The target is an AraC family transcriptional regulator from Bacteroidales, or possibly a single domain of one. Its binding site is a largely helical surface where nonpolar side chains lie among acidic and basic ones. The binder is a helical miniprotein of 82 residues.

Target sequence: MDNGLTRDRTAEMIGTNRTYLSRVINEKTGMSFVNYLNSYRIEKALEILSDTDDDTPLKAIGPAVGFSSMSTFYKLFQEKVGMTPTKYRQKIIEISKNDNLTKSA

Starting binder: MSERERIFAEVSRERDRALARYRRRQREGRNEGDAEEAHVEFLARLMYAAGRYRKGRMSSRELRRLIRRLVREYERRMRALE

In silico complex, binder last:
Amino acid sequence: MDNGLTRDRTAEMIGTNRTYLSRVINEKTGMSFVNYLNSYRIEKALEILSDTDDDTPLKAIGPAVGFSSMSTFYKLFQEKVGMTPTKYRQKIIEISKNDNLTKSA
Amino acid sequence: MSERERIFAEVSRERDRALARYRRRQREGRNEGDAEEAHVEFLARLMYAAGRYRKGRMSSRELRRLIRRLVREYERRMRALE
Repeated sequence: MDNGLTRDRTAEMIGTNRTYLSRVINEKTGMSFVNYLNSYRIEKALEILSDTDDDTPLKAIGPAVGFSSMSTFYKLFQEKVGMTPTKYRQKIIEISKNDNLTKSA
Repeated sequence: MSERERIFAEVSRERDRALARYRRRQREGRNEGDAEEAHVEFLARLMYAAGRYRKGRMSSRELRRLIRRLVREYERRMRALE
């Protein structure tokens, strides 16, 4: 299934009720609306954490992408990504320090 | 579709493929050690590069070359663990 449903379709659905979103998401992806939304939130958190110019504190990232609980954010992030947001941010920092490939352009 | 949209679609596709592989391997208990490291290294490098591209710090050509190299390296590492 194409990925247009995940990011761009959500933006296009401004004003669409949750019942319609749930039905479309389930038909296109086989996911519940909640699972789809949480996957999208983790994708947004990945984008924030991967941007070395974004200085959003770790404790603010969950709320910024829509989680009300820090523990839920950390649990789902680790489940889907394979490490905590803390360790992921550290990995990104290491990559940015050793980034010779992007400077050769 | 614009070049920018096309390359972000490619990034999203590779990210989703890696996340789906990780979840499948988690159910099988096969994400220990080197598999986990390969997964996180690939994902972090892909998303970091996408961020630099978003900010205009990398050309579309450079990002595509990097994505292909990252995918090739990731697949090689995962195959060695099979």

All structures and effects on binding described here are computed predictions, and none has been measured.

At the start, binder helix 2 runs along the site. Its L43 lies against target L46 and V81, A44 against target Y88, and Y48 against a patch around target I92 and I95. Binder R15, E41, R52 and K55 form salt bridges. Each round alters the parent, meaning the best design so far, and is compared with it. Substitutions always refer to the binder.

Round 1 makes Y48→A, R52→K and R69→N. The predicted outcome is no real change in binding. Alanine gives up the tyrosine's contacts with target T52, I92, I95, S96 and D99, and K52 loses the salt bridge to D99. Position 69 is off the interface. The binder shifts, and new contacts, including a salt bridge from its E36 to target K87, may compensate. The parent stays.

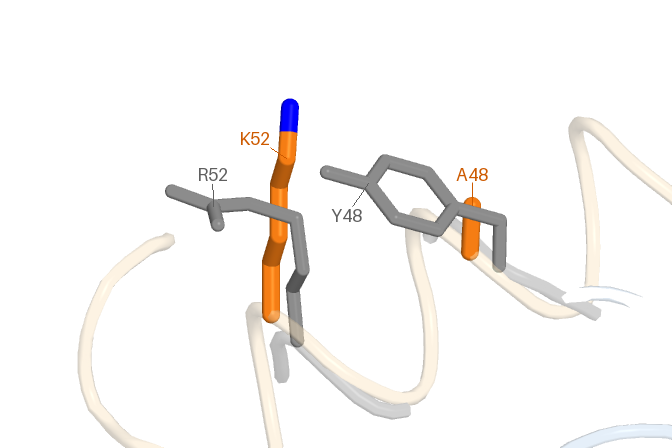
Y48→A and R52→K with the old binder laid onto the new pose, old side chains gray and new ones orange; target residues, blue in close-ups, are too distant to appear here. Dashes in these pictures mark polar contacts in a single prediction; a bond that most other predictions lack is treated as absent in the text.

In round 2, modelled affinity following R52→Q and L66→M turns out about the same. Neutral glutamine drops the salt bridge to target D99, while position 66 makes no steady contact either way. That bridge appears dispensable, as exposed ion pairs often are, since water competes for both partners. Neither substitution is kept.

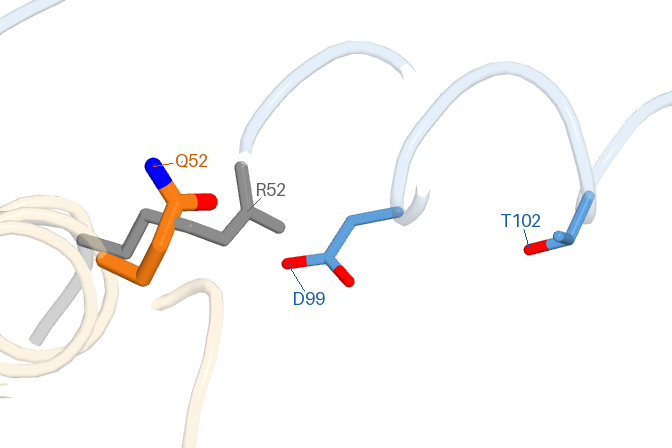
R52→Q, with target D99 and T102.

Round 3 brings S12→M, L19→K and R45→K. Predicted outcome: loss of affinity. Binder K19 forms a salt bridge with target E43, K45 retains the contact with target I95 and adds L101, and M12 finds no partner. Meanwhile, binder Y48 loses its hydrogen bond to target D99, and binder L43 leaves target L46. The new contacts may not repay these losses, but no single substitution can be blamed, and all are discarded.

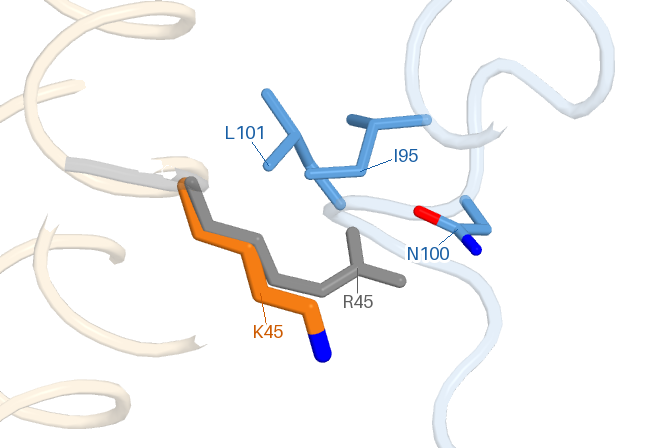
R45→K, with target I95, N100 and L101.

Round 4 tests L43→H, A44→L and K55→Y. The computed outcome is a large loss of binding. The model cannot place this binder reliably, so we can reason only from the old contacts. Polar histidine replaces a leucine that lay against target L46 and V81, position 44 grows beside target Y88, and tyrosine cannot reproduce the salt bridges to target D51 and D53. Any of these could matter. The parent stands.

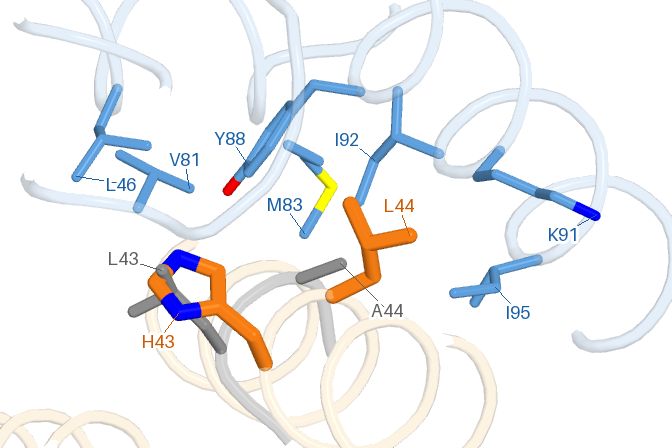
A44→L and L43→H, with target L46, V81, M83, Y88, K91, I92 and I95.

Predicted affinity following L43→K and K55→R, in round 5, turns out far lower. Binder K43 trades nonpolar packing for hydrogen bonds to the backbone of target K80 and V81, and binder H39 loses its own bond to V81. R55 bridges to target D51 but not D53. A charge may be costly in the nonpolar surroundings of position 43, although the change at 55 is an equally open suspect. Both are rejected.

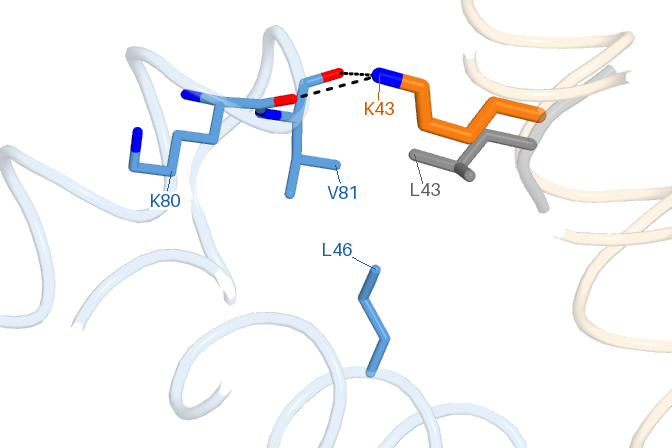
L43→K, with target L46, K80 and V81.

Round 6 introduces I7→V, S12→R and Y22→F. Predicted outcome: essentially no change in affinity. Phenylalanine rests on target G82 just as tyrosine does, which suggests that the ring suffices without its hydroxyl. Binder positions 7 and 12 have no steady partner before or after. The parent is retained.

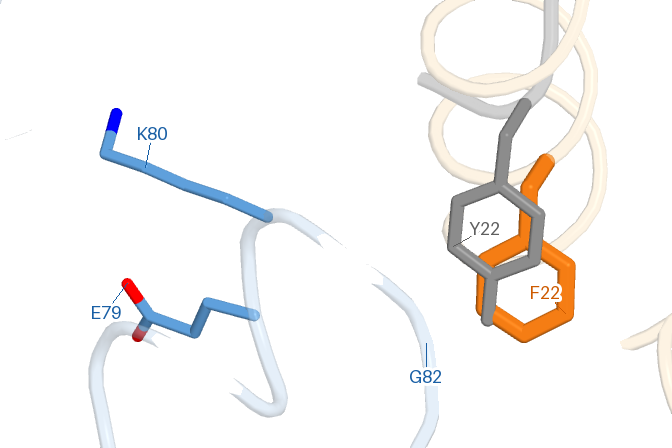
Y22→F, with target E79, K80 and G82.

In round 7, the modelled outcome of R23→Q and E62→A is no appreciable change in binding. Glutamine removes a positive charge near target K80 and only grazes E79 and K80, while binder position 62 is away from the target. Relieving this apparent repulsion brings no evident reward, and neither substitution is adopted.

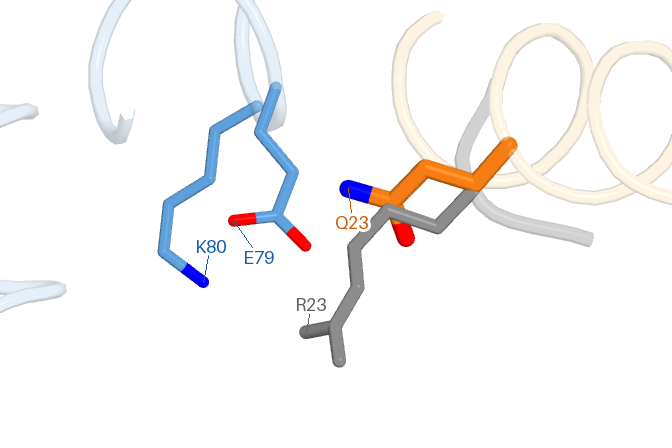
R23→Q, with target E79 and K80.

Round 8 makes D16→N, M58→S and R69→I, and computed affinity turns out unchanged. Asparagine removes a negative charge near target E43 without forming a contact, and the other two positions are outside the interface. Again, like charges at the rim seem to cost little, perhaps because solvent screens them. We keep the parent.

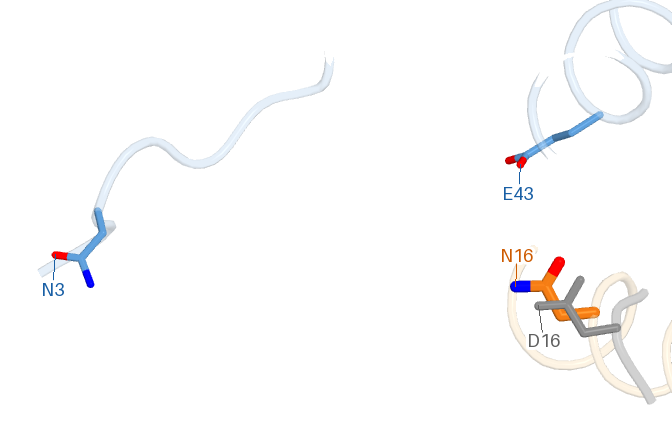
D16→N, with target N3 and E43.

Round 9 combines S12→R, A44→V and G51→S. Predicted outcome: gain of affinity. Where alanine touched only target Y88, valine reaches M83, Y88, K91, I92 and I95, its two methyl groups plausibly filling a largely nonpolar hollow. Binder S51 adds a hydrogen bond to the backbone of target S50, and R12 just brushes target E43. Since S12→R was part of the neutral round 6, the other two are likelier contributors. This design becomes the parent, with all three substitutions.

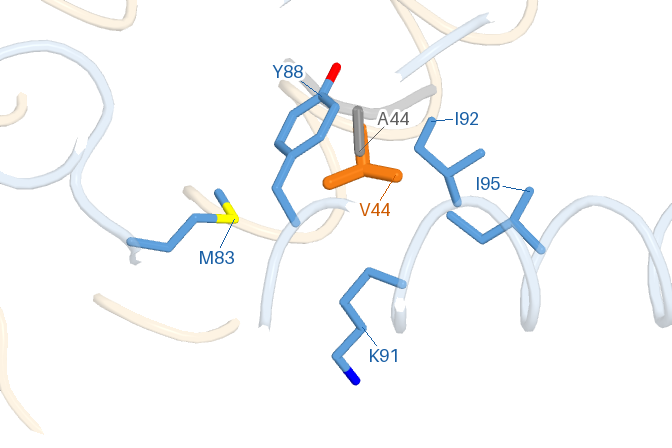
A44→V, with target M83, Y88, K91, I92 and I95.

Round 10 tries Y22→F, V44→A and R45→Q. The predicted outcome is little change in binding. F22 and Q45 preserve the contacts with target G82 and I95. Alanine at 44 touches only target K91, and binder S51 loses its hold on target S50. The contacts do not explain why these losses are tolerated, which cautions against crediting valine alone for the previous round. The parent keeps V44.

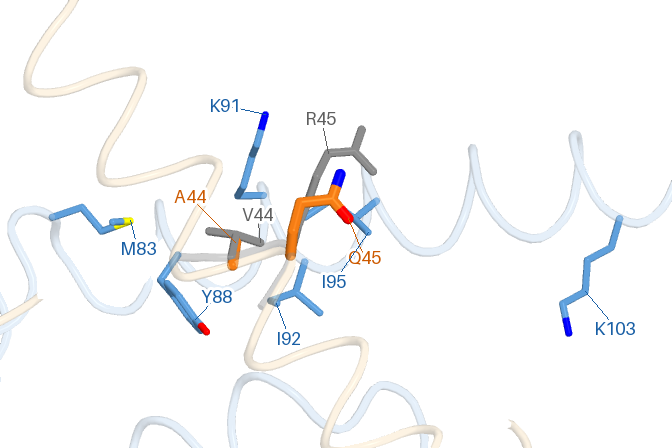
V44→A and R45→Q, with target M83, Y88, K91, I92, I95 and K103.

In round 11, modelled affinity following R15→Q, R45→F and R52→H turns out much lower. Q15 loses the packing and salt bridge with target E43, F45 stays on target I95, and H52 exchanges the bridge to target D99 for contact with T102. Earlier replacements of R45 and R52 were tolerated, so suspicion falls on position 15. Still, these particular rings, or the removal of three positive charges together, could be responsible. Nothing carries forward.

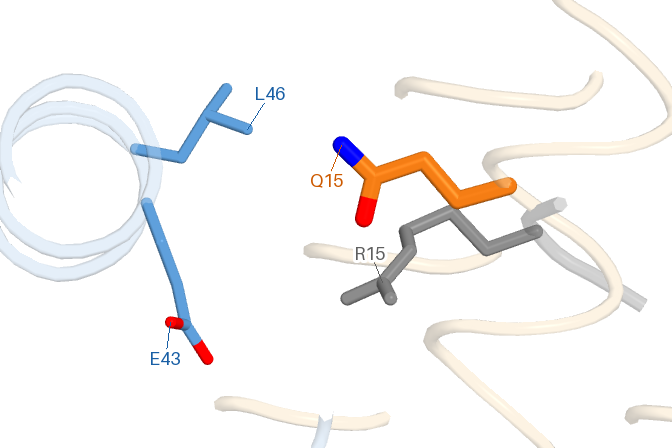
R15→Q, with target E43 and L46.

Round 12 makes L19→I, Y48→T and K55→F. Predicted outcome: a large loss of affinity. The binder shifts, and I19 moves from target V81 to G82. Small T48 hydrogen-bonds to target S50 and Y88 in place of the tyrosine's broad packing. F55 lies against target K44 and E47, with no charge to pair with D51 and D53. Binder R15 also loses target E43. Several supports go at once, so the cause is unresolved, and the parent stays.

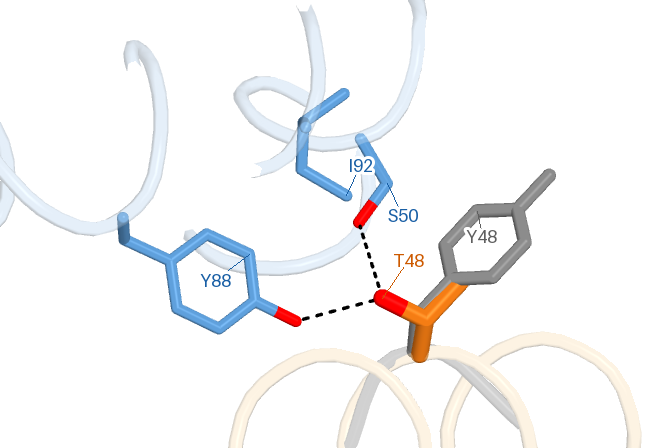
Y48→T with the old binder laid onto the new pose, showing target S50, Y88 and I92.

In round 13, the computed outcome of R21→E and L43→T is a gain in binding. The parent's leucine only skims target V81, M83 and Y88, whereas threonine settles against M83. Nearby, binder H39 gains contact with target G82, and binder R15 and L19 move onto target L46 and K80. A compact, uncharged side chain at 43 may let the helices seat better. Position 21 touches no target residue, though its charge reversal could act indirectly. Both substitutions enter the new parent.

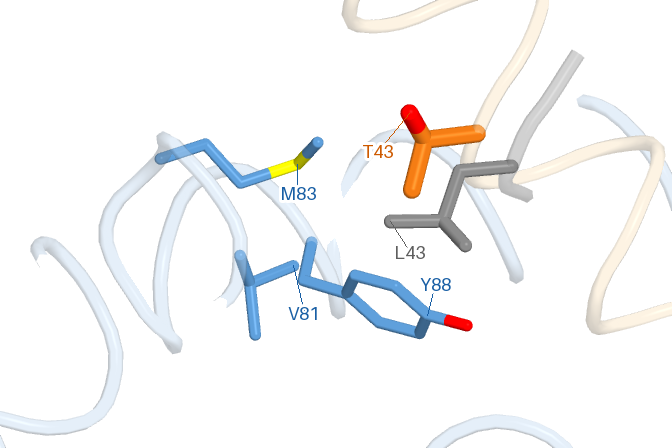
L43→T, with target V81, M83 and Y88.

Predicted affinity following R12→M, E41→D and V44→I, in round 14, turns out about level. Isoleucine touches the same five target residues as valine, so its extra carbon finds no new partner. The shorter D41 loses target K91, and M12 has only slight contact with target E43. Neither original charge seems essential here, and the parent is unchanged.

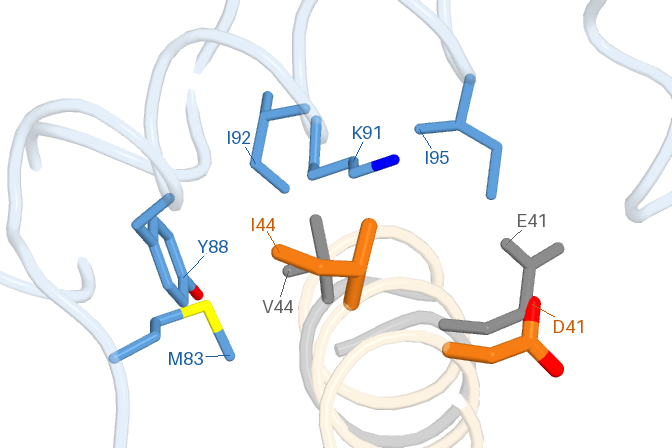
V44→I and E41→D, with target M83, Y88, K91, I92 and I95.

Round 15 pairs L19→K with E41→Y. Predicted outcome: no real change in affinity. Binder K19 lies along target K80, V81 and G82 and hydrogen-bonds to the backbone of E79 and K80, while binder H39 loses its bond to V81. Y41 trades the salt bridge with target K91 for packing on I95. The exchanges may simply balance, and neither is kept.

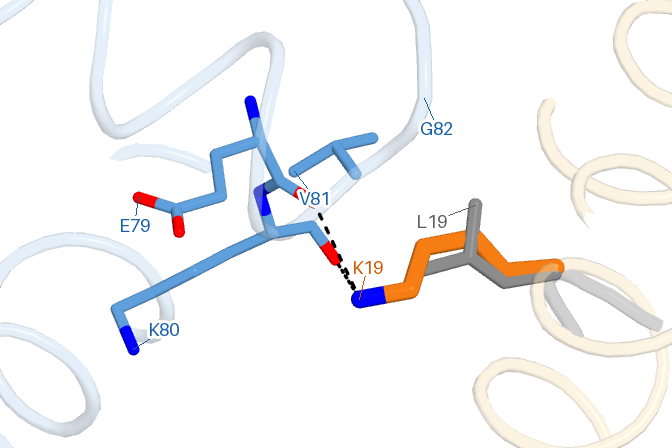
L19→K, with target E79, K80, V81 and G82.

Round 16 tests R23→K, E41→D and L63→M. The modelled outcome is much the same binding. Lysine, also a hydrogen-bond donor, preserves the arginine's bond to the backbone of target E79. This time D41 keeps the salt bridge to target K91, and binder position 63 remains off the interface. Similar chemistry gives similar contacts, and the parent stands.

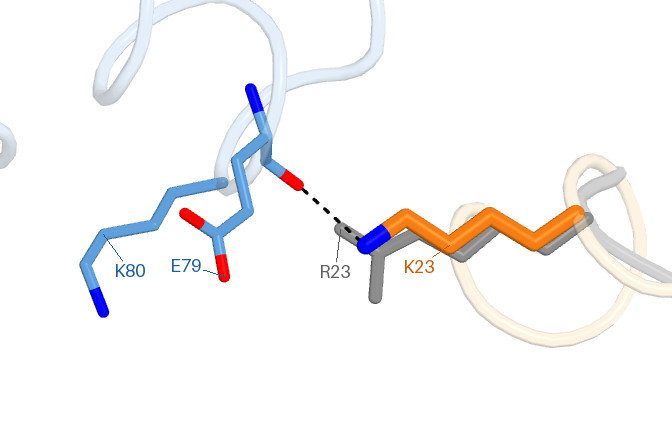
R23→K, with target E79 and K80.

In round 17, computed affinity following H39→Y and E75→A turns out unchanged. Tyrosine keeps the histidine's hydrogen bond to the backbone of target V81 and its contact with G82, and also reaches M83. Binder position 75 has no target partner. Either polar ring seems to serve at 39, and the parent retains histidine.

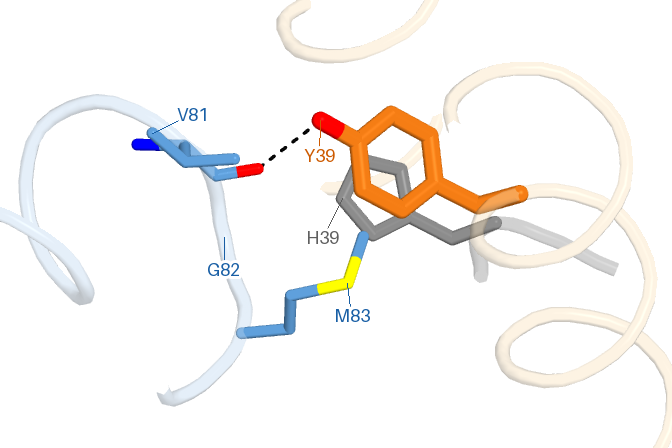
H39→Y, with target V81, G82 and M83.

Round 18 brings E10→A, E41→D and E75→R. Predicted outcome: no notable change in affinity. D41 again pairs with target K91, although binder R45 now sits near that same positive charge. Binder positions 10 and 75 make no steady contact, and changing their charges has no apparent effect. None of the three is adopted.

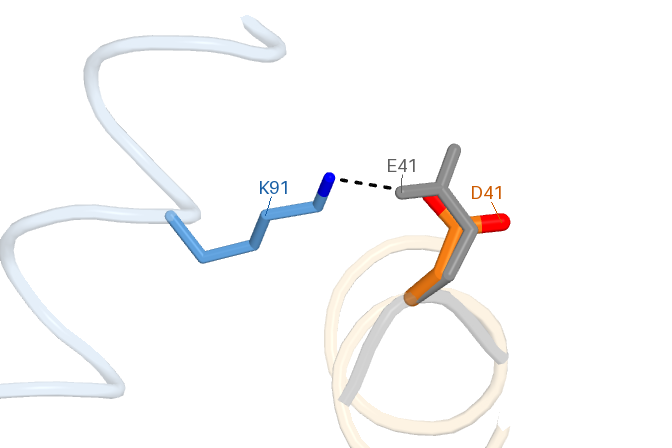
E41→D, with target K91.

Round 19 makes E36→Q and V44→L. The predicted outcome is no real change in binding. Position 36 only grazes target K87 in either form. Leucine keeps target M83, Y88, K91 and I95 but misses I92, while neighbouring binder V40 and E41 lose some contacts. The hollow apparently accepts leucine in this parent, so leucine alone is a doubtful explanation for round 4. The parent stays.

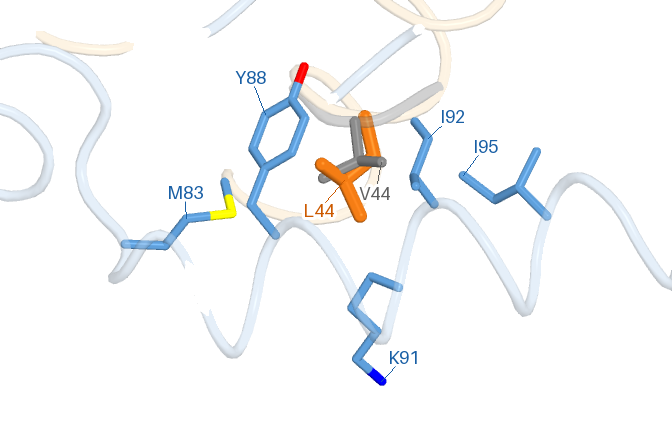
V44→L, with target M83, Y88, K91, I92 and I95.

The best design overall is that of round 13. It carries S12→R, R21→E, L43→T, A44→V and G51→S, has a confidently modelled interface, and is predicted to bind better than the starting design.

Final binder: MSERERIFAEVRRERDRALAEYRRRQREGRNEGDAEEAHVEFTVRLMYAASRYRKGRMSSRELRRLIRRLVREYERRMRALE

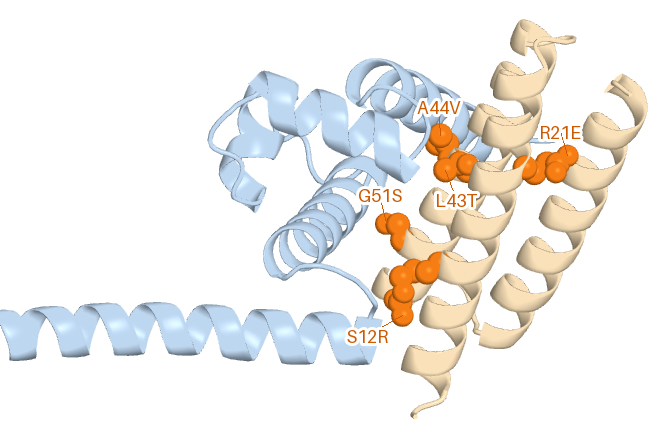
The final complex, with the target pale blue, the binder pale orange and the side chains that differ from the start as orange spheres.

What, then, does this target want? The predictions favor a helix that lays binder positions 40, 43, 44 and 48 across the surface around target M83, Y88, I92 and I95. They favor a compact, uncharged residue such as threonine at 43 and accept small or medium aliphatic residues at 44, where valine, isoleucine and leucine make broader contact than alanine. Tyrosine at 48 covers a wide patch, though one shifted pose manages without it. A polar ring at 39 and serine at 51 supply hydrogen bonds to the target backbone.

Among the charges, the predictions favor keeping binder R15 beside target E43 and binder K55 beside target D51 and D53. Every design that replaces either fares far worse, even with arginine at 55, as do those with histidine or lysine at 43. These substitutions are best avoided, with the caveat that none is tested alone. The salt bridges from binder positions 41 and 52 appear optional, and removing like charges at the rim or altering residues away from the interface generally leaves predicted binding where it was.